# Minibinder design against a bacterial DUF4258 domain-containing protein

Target, a DUF4258 domain-containing protein from bacteria: MARGGEYSIPDSVRDRRGHWIYLTWERWEHIFDEHPEVRDYKHHVFEAIRRGRRFQDSIRPDVYLYYQDRADLPRGNTTVVVVVRFGYNQDATENNFILTAYYVMRRRATSR

Starting binder: MEDLEEIFREGMRLFLDRFDEFERELERARSSGASSEEIARLIEQFIREFSRDFDEFARRNGATPIQ

All structures and effects described here came from computation, and none was measured in an experiment.

Variant 1. The starting binder received L to I at position 4 and E to F at position 5, and predicted binding was stronger. In helix 1, binder F5 kept the glutamate's contact with target F55 and added Y67, while binder I4 traded target L65 for T79. A phenyl ring plausibly suited this aromatic patch better than a carboxylate, although the replacements were not separated. This variant became the incumbent.

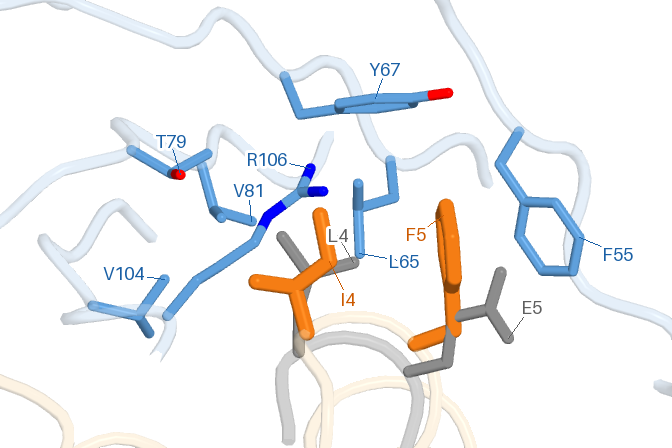
L to I at position 4 and E to F at position 5, with old side chains gray, new ones orange, and target residues including F55, Y67 and T79 blue. Throughout, dashed lines are the polar contacts of just the one model drawn; the text counts only contacts that most of the models share.

Variant 2. With M to L at position 12 and S to P at position 36, predicted binding was far weaker. Binder L12 kept target V63 but lost D57, and P36, in helix 2, gave up only a glancing contact. Binder S51 also lost its hydrogen bond to target R27. These modest changes did not explain so large a drop. The incumbent stayed.

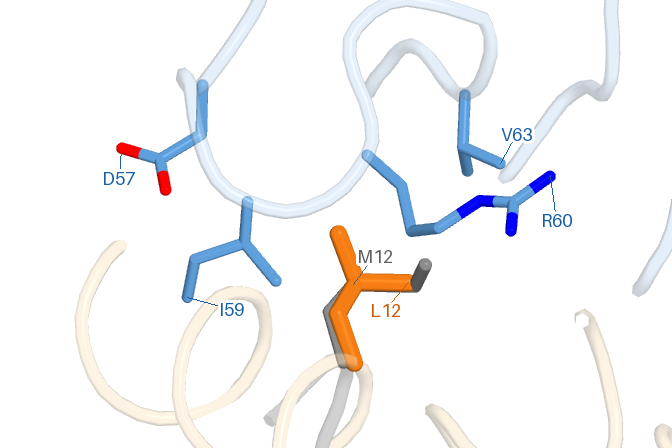
M to L at position 12, beside target D57, I59, R60 and V63.

Variant 3. D to H at position 20, F to P at position 46 and S to D at position 51 made predicted binding much weaker, and the binder could not be placed reliably. In the incumbent, these positions respectively formed a salt bridge with target R60, covered F97 and L99, and hydrogen-bonded to R27. Lost polar contacts or a proline distorting helix 2 could have been responsible. None was kept.

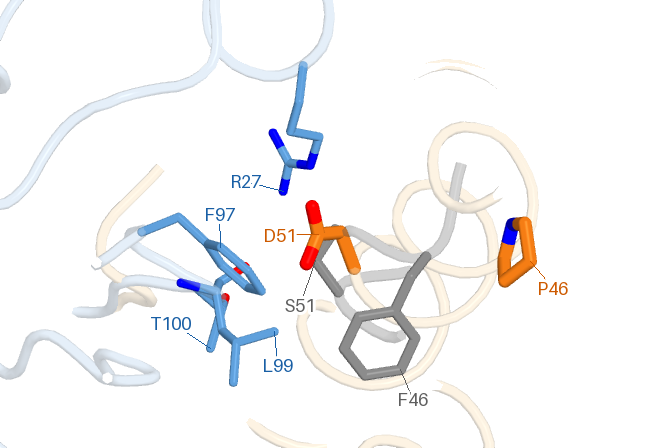
S to D at position 51 and F to P at position 46, laid onto the incumbent's pose near target R27, F97 and L99.

Variant 4. A to F at position 63 and I to N at position 66 left predicted binding far weaker, with no dependable pose, and were discarded. In the binder's tail, A63 had touched target Y102, and I66 had nestled among target Y41, A101, Y102 and Y103. A polar amide probably suited that nonpolar site poorly, though the bulk of binder F63 may have contributed.

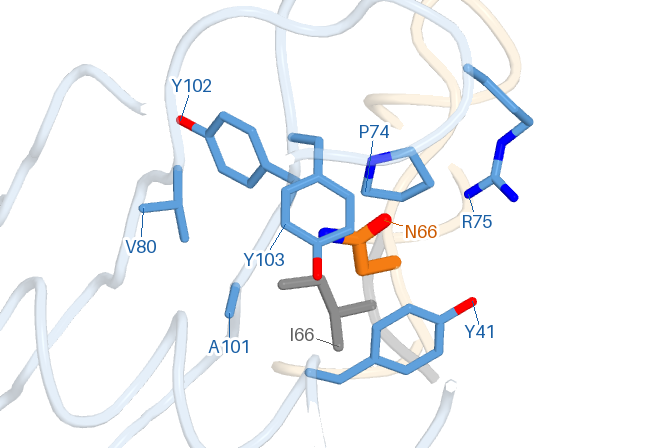
I to N at position 66, laid onto the incumbent's pose near target Y41, A101, Y102 and Y103.

Variant 5. After F to Y at position 19 and F to Q at position 22, predicted binding was about the same. Binder Y19 retained the ring's packing and added a hydrogen bond to target D62, whereas binder Q22 lost contact with target F97. Gain and loss may have offset each other, and the incumbent stood.

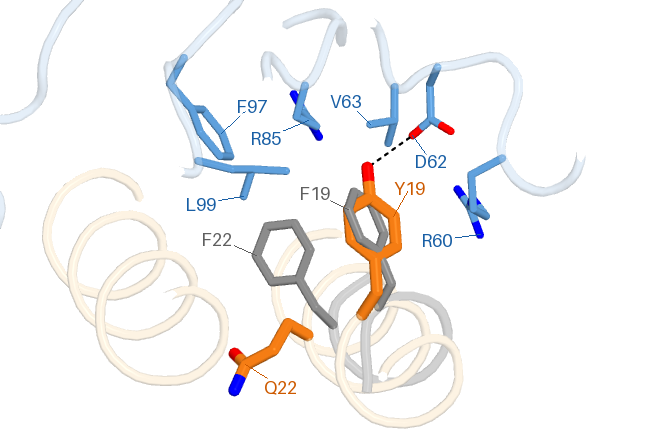
F to Y at position 19 and F to Q at position 22, with target R60, D62, F97 and L99.

Variant 6. Pairing D to E at position 55 with I to D at position 66 gave much weaker predicted binding and no trustworthy pose. Binder D55 had formed a salt bridge with target R27 and a hydrogen bond with T100. Placing a charge in the isoleucine's nonpolar site was a likely cost, but the longer acid at position 55 could not be cleared. Both were dropped.

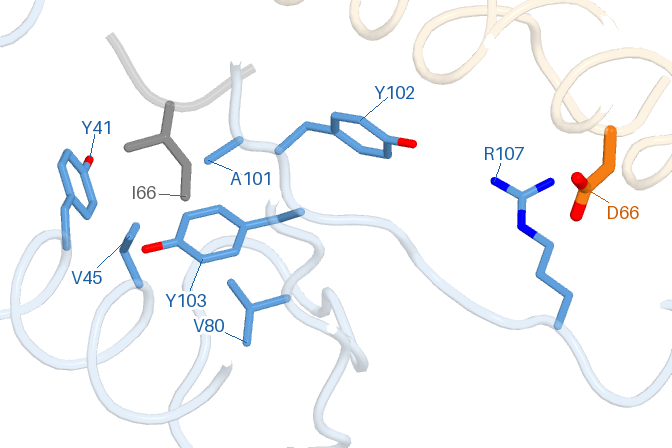
I to D at position 66, laid onto the incumbent's pose near target Y41, V45, A101 and Y103.

Variant 7. The replacements were I to E at position 4, F to W at position 5 and P to Y at position 65, and predicted binding was far weaker. The binder's placement became uncertain, and the incumbent remained. Binder I4 had rested against target Y67, T79, V81 and V104, a largely nonpolar surface where an acid would probably fit badly. The two bulkier side chains may also have mattered.

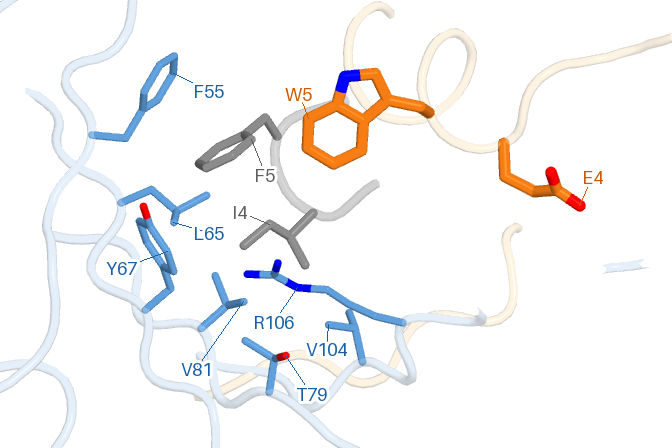
I to E at position 4 and F to W at position 5, laid onto the incumbent's pose near target F55, Y67, V81 and V104.

Variant 8. S to P at position 36 with Q to L at position 67 left predicted binding essentially unchanged. The binder's last residue exchanged a backbone hydrogen bond to target H30 for packing against L23, W28, V45, T100 and A101, while helix 1 gained some contacts and lost others. The extra nonpolar contact brought no net benefit in this pairing, and neither replacement was adopted.

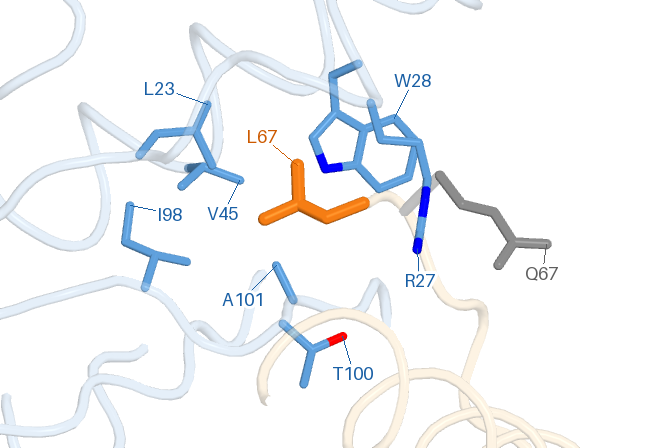
Q to L at position 67, among target L23, W28, V45, T100 and A101.

Variant 9. With D to Y at position 20 and E to W at position 23, predicted binding became much weaker, and no credible pose emerged. Both binder acids had formed salt bridges with target R60, and binder E23 also with target R85. Large neutral rings could not supply that charge pairing and may have crowded the site. The incumbent kept its acids.

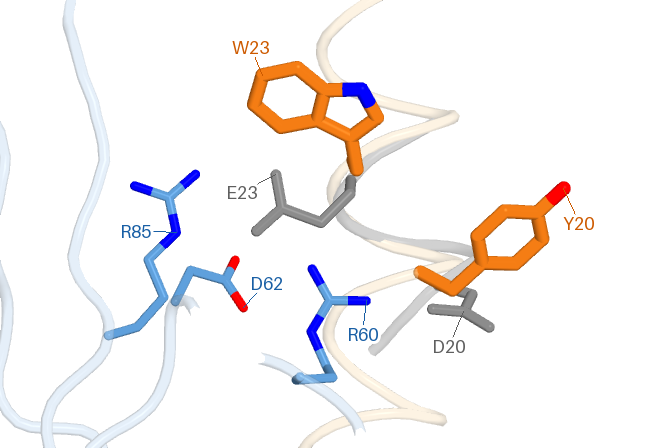
D to Y at position 20 and E to W at position 23, laid onto the incumbent's pose near target R60, D62 and R85.

Variant 10. R to Q at position 9, A to Q at position 40 and I to V at position 47 made predicted binding stronger. Binder Q40 hydrogen-bonded to target Y22, where alanine had made no lasting contact. The smaller binder V47 kept target R27 and F97 but lost T24, and binder Q9 only grazed target F55, against which the arginine had packed. The new hydrogen bond was a plausible contributor, but was never isolated. All three passed into the new incumbent.

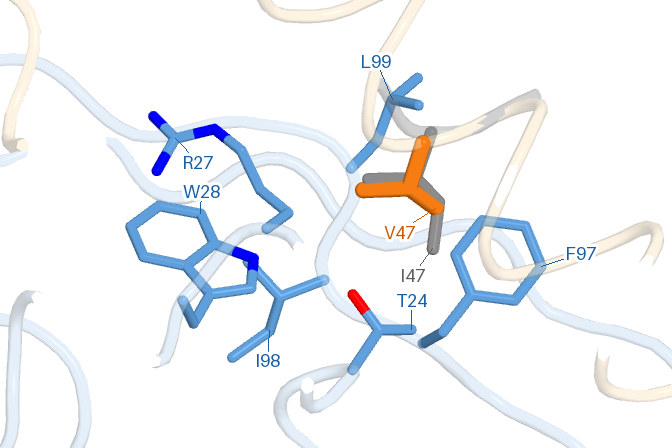
I to V at position 47, beside target T24, R27 and F97.

Variant 11. Combining E to D at position 6, Q to M at position 9 and F to Q at position 50 gave weaker predicted binding. Binder M9 reached target F55, but the shorter binder D6 lost the salt bridge to target R107. Binder Q50 still touched target L99, while binder F46 no longer did. Poorer nonpolar cover of that leucine was a possible cause, and the variant was set aside.

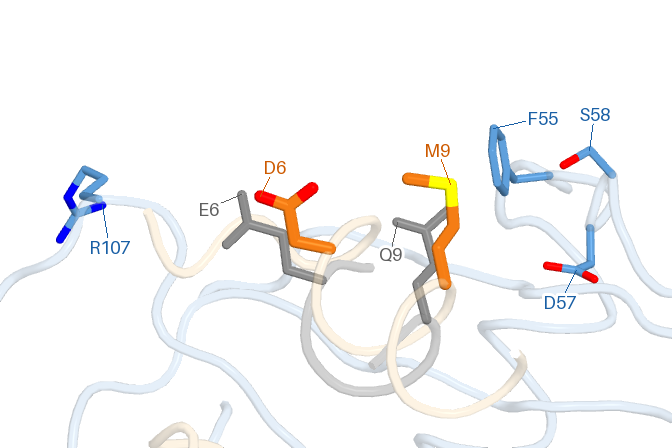
Q to M at position 9 and E to D at position 6, with target F55, D57, S58 and R107.

Variant 12. I to L at position 4 and F to E at position 5 restored two starting residues, and predicted binding was weaker. Binder E5 touched target F55 but not L65 or Y67. Binder L4 gained target V81 but lost T79 and a backbone hydrogen bond to Y102. This agreed with variant 1, and the incumbent retained I4 and F5.

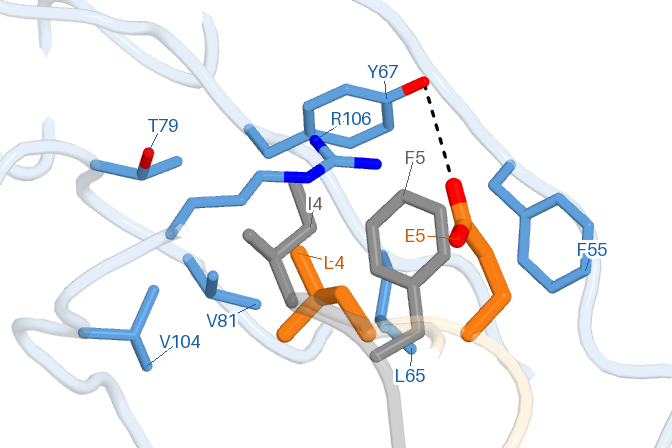
I to L at position 4 and F to E at position 5, facing target F55, L65, Y67 and T79.

Variant 13. D to A at position 20 and I to V at position 66 made little difference to predicted binding. Binder A20 gave up the salt bridge to target R60, suggesting that this pairing was dispensable. Binder V66, still branched and nonpolar, preserved the isoleucine's packing and backbone hydrogen bonds and also reached target W28. The incumbent was unchanged.

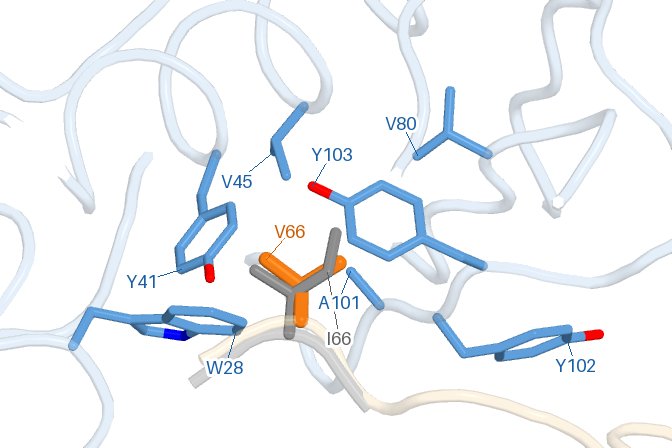
I to V at position 66, among target W28, Y41, V45, A101 and Y103.

Variant 14. With E to D at position 6, F to A at position 22 and T to W at position 64, predicted binding held roughly level. The first two replacements removed contacts with target R107 and F97, respectively. Binder W64 kept the backbone hydrogen bond to target Y103 and added packing against R75, perhaps compensating. None was carried forward.

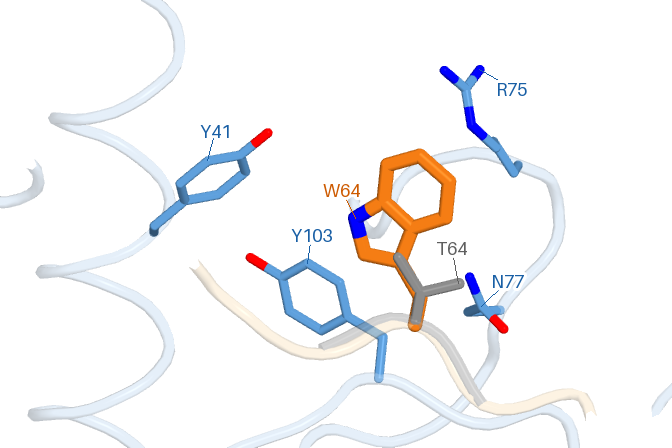
T to W at position 64, beside target Y41, R75, N77 and Y103.

Variant 15. M to S at position 1, D to T at position 3 and M to L at position 12 yielded similar predicted binding, so the incumbent stayed. Position 1 remained off the interface, and binder T3 lost the salt bridge to target R107. Binder L12 touched target D57 and V63 instead of I59 and R60. Both replacements of variant 2 had now been tolerated in other settings, leaving that result unexplained.

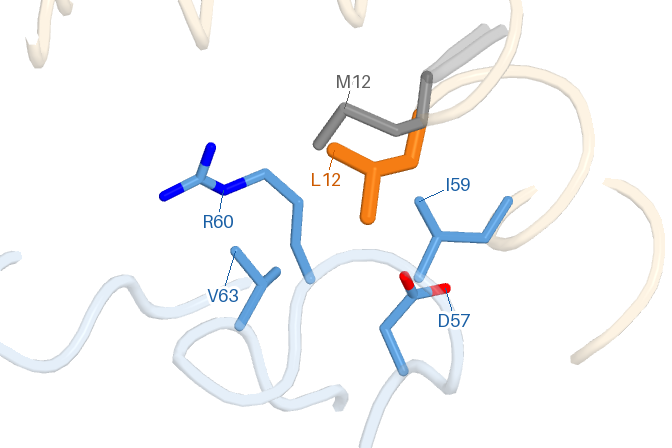
M to L at position 12, with target D57, I59, R60 and V63.

Variant 16. I to L at position 4, F to E at position 5 and Q to R at position 9 led to weaker predicted binding. Binder L4 remained well packed and R9 only brushed the target, while binder E5 again lacked the ring's contacts with target L65 and Y67. That recurring loss suggested a role for position 5, although position 4 had changed too. All three were rejected.

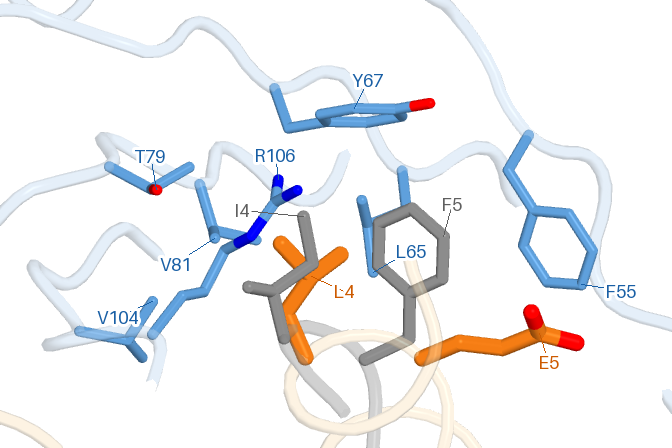
I to L at position 4 and F to E at position 5, near target F55, L65, Y67 and V81.

Variant 17. After F to Y at position 5 and E to K at position 23, predicted binding was weaker. Binder Y5 lost target L65 but kept F55 and Y67, hydrogen-bonding to the latter. Binder K23 lost the salt bridges to target R60 and R85. Reversing a charge beside these arginines seemed the likelier cause, though the tyrosine was not tested alone. Neither was kept.

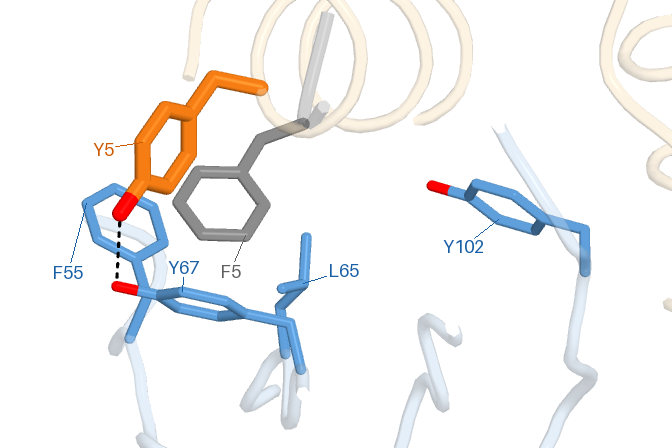
F to Y at position 5, beside target F55, L65, Y67 and Y102.

The best design overall was variant 10, whose predicted binding was far stronger than that of the starting binder. It carried I4 and F5 from variant 1, together with Q9, Q40 and V47, and its interface was modelled with confidence.

Final binder: MEDIFEIFQEGMRLFLDRFDEFERELERARSSGASSEEIQRLIEQFVREFSRDFDEFARRNGATPIQ

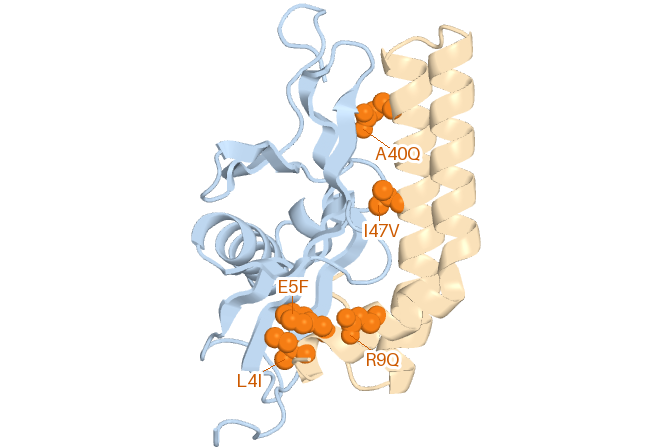
The whole final complex, with the target pale blue, the binder pale orange and the side chains that differ from the start as orange spheres.

Overall, the predictions favored a binder that covered the target's nonpolar strand residues and paired acids with its arginines. In helix 1, this meant binder I4 and F5 together against the patch formed by target F55, L65, Y67 and V104, and an acid at position 23 facing target R60 and R85. Binder F8 and F19 supplied further aromatic packing around target V63.

In helix 2, the predictions favored nonpolar side chains at positions 46, 47 and 50 over target F97 and L99. Around them, binder Q40 hydrogen-bonded to target Y22, and binder S51 and D55 engaged target R27. The tail paired its backbone with target A101 and Y103, with isoleucine or valine suiting position 66. Binder positions 3, 6, 20, 22, 64 and 67 tolerated change in at least one combination.

The predictions argued against acids at positions 4 and 5, lysine or a bulky ring at 23, proline at 46, glutamine at 50, and a polar or charged residue at 66. Each of these cautions was inferred from variants carrying more than one replacement.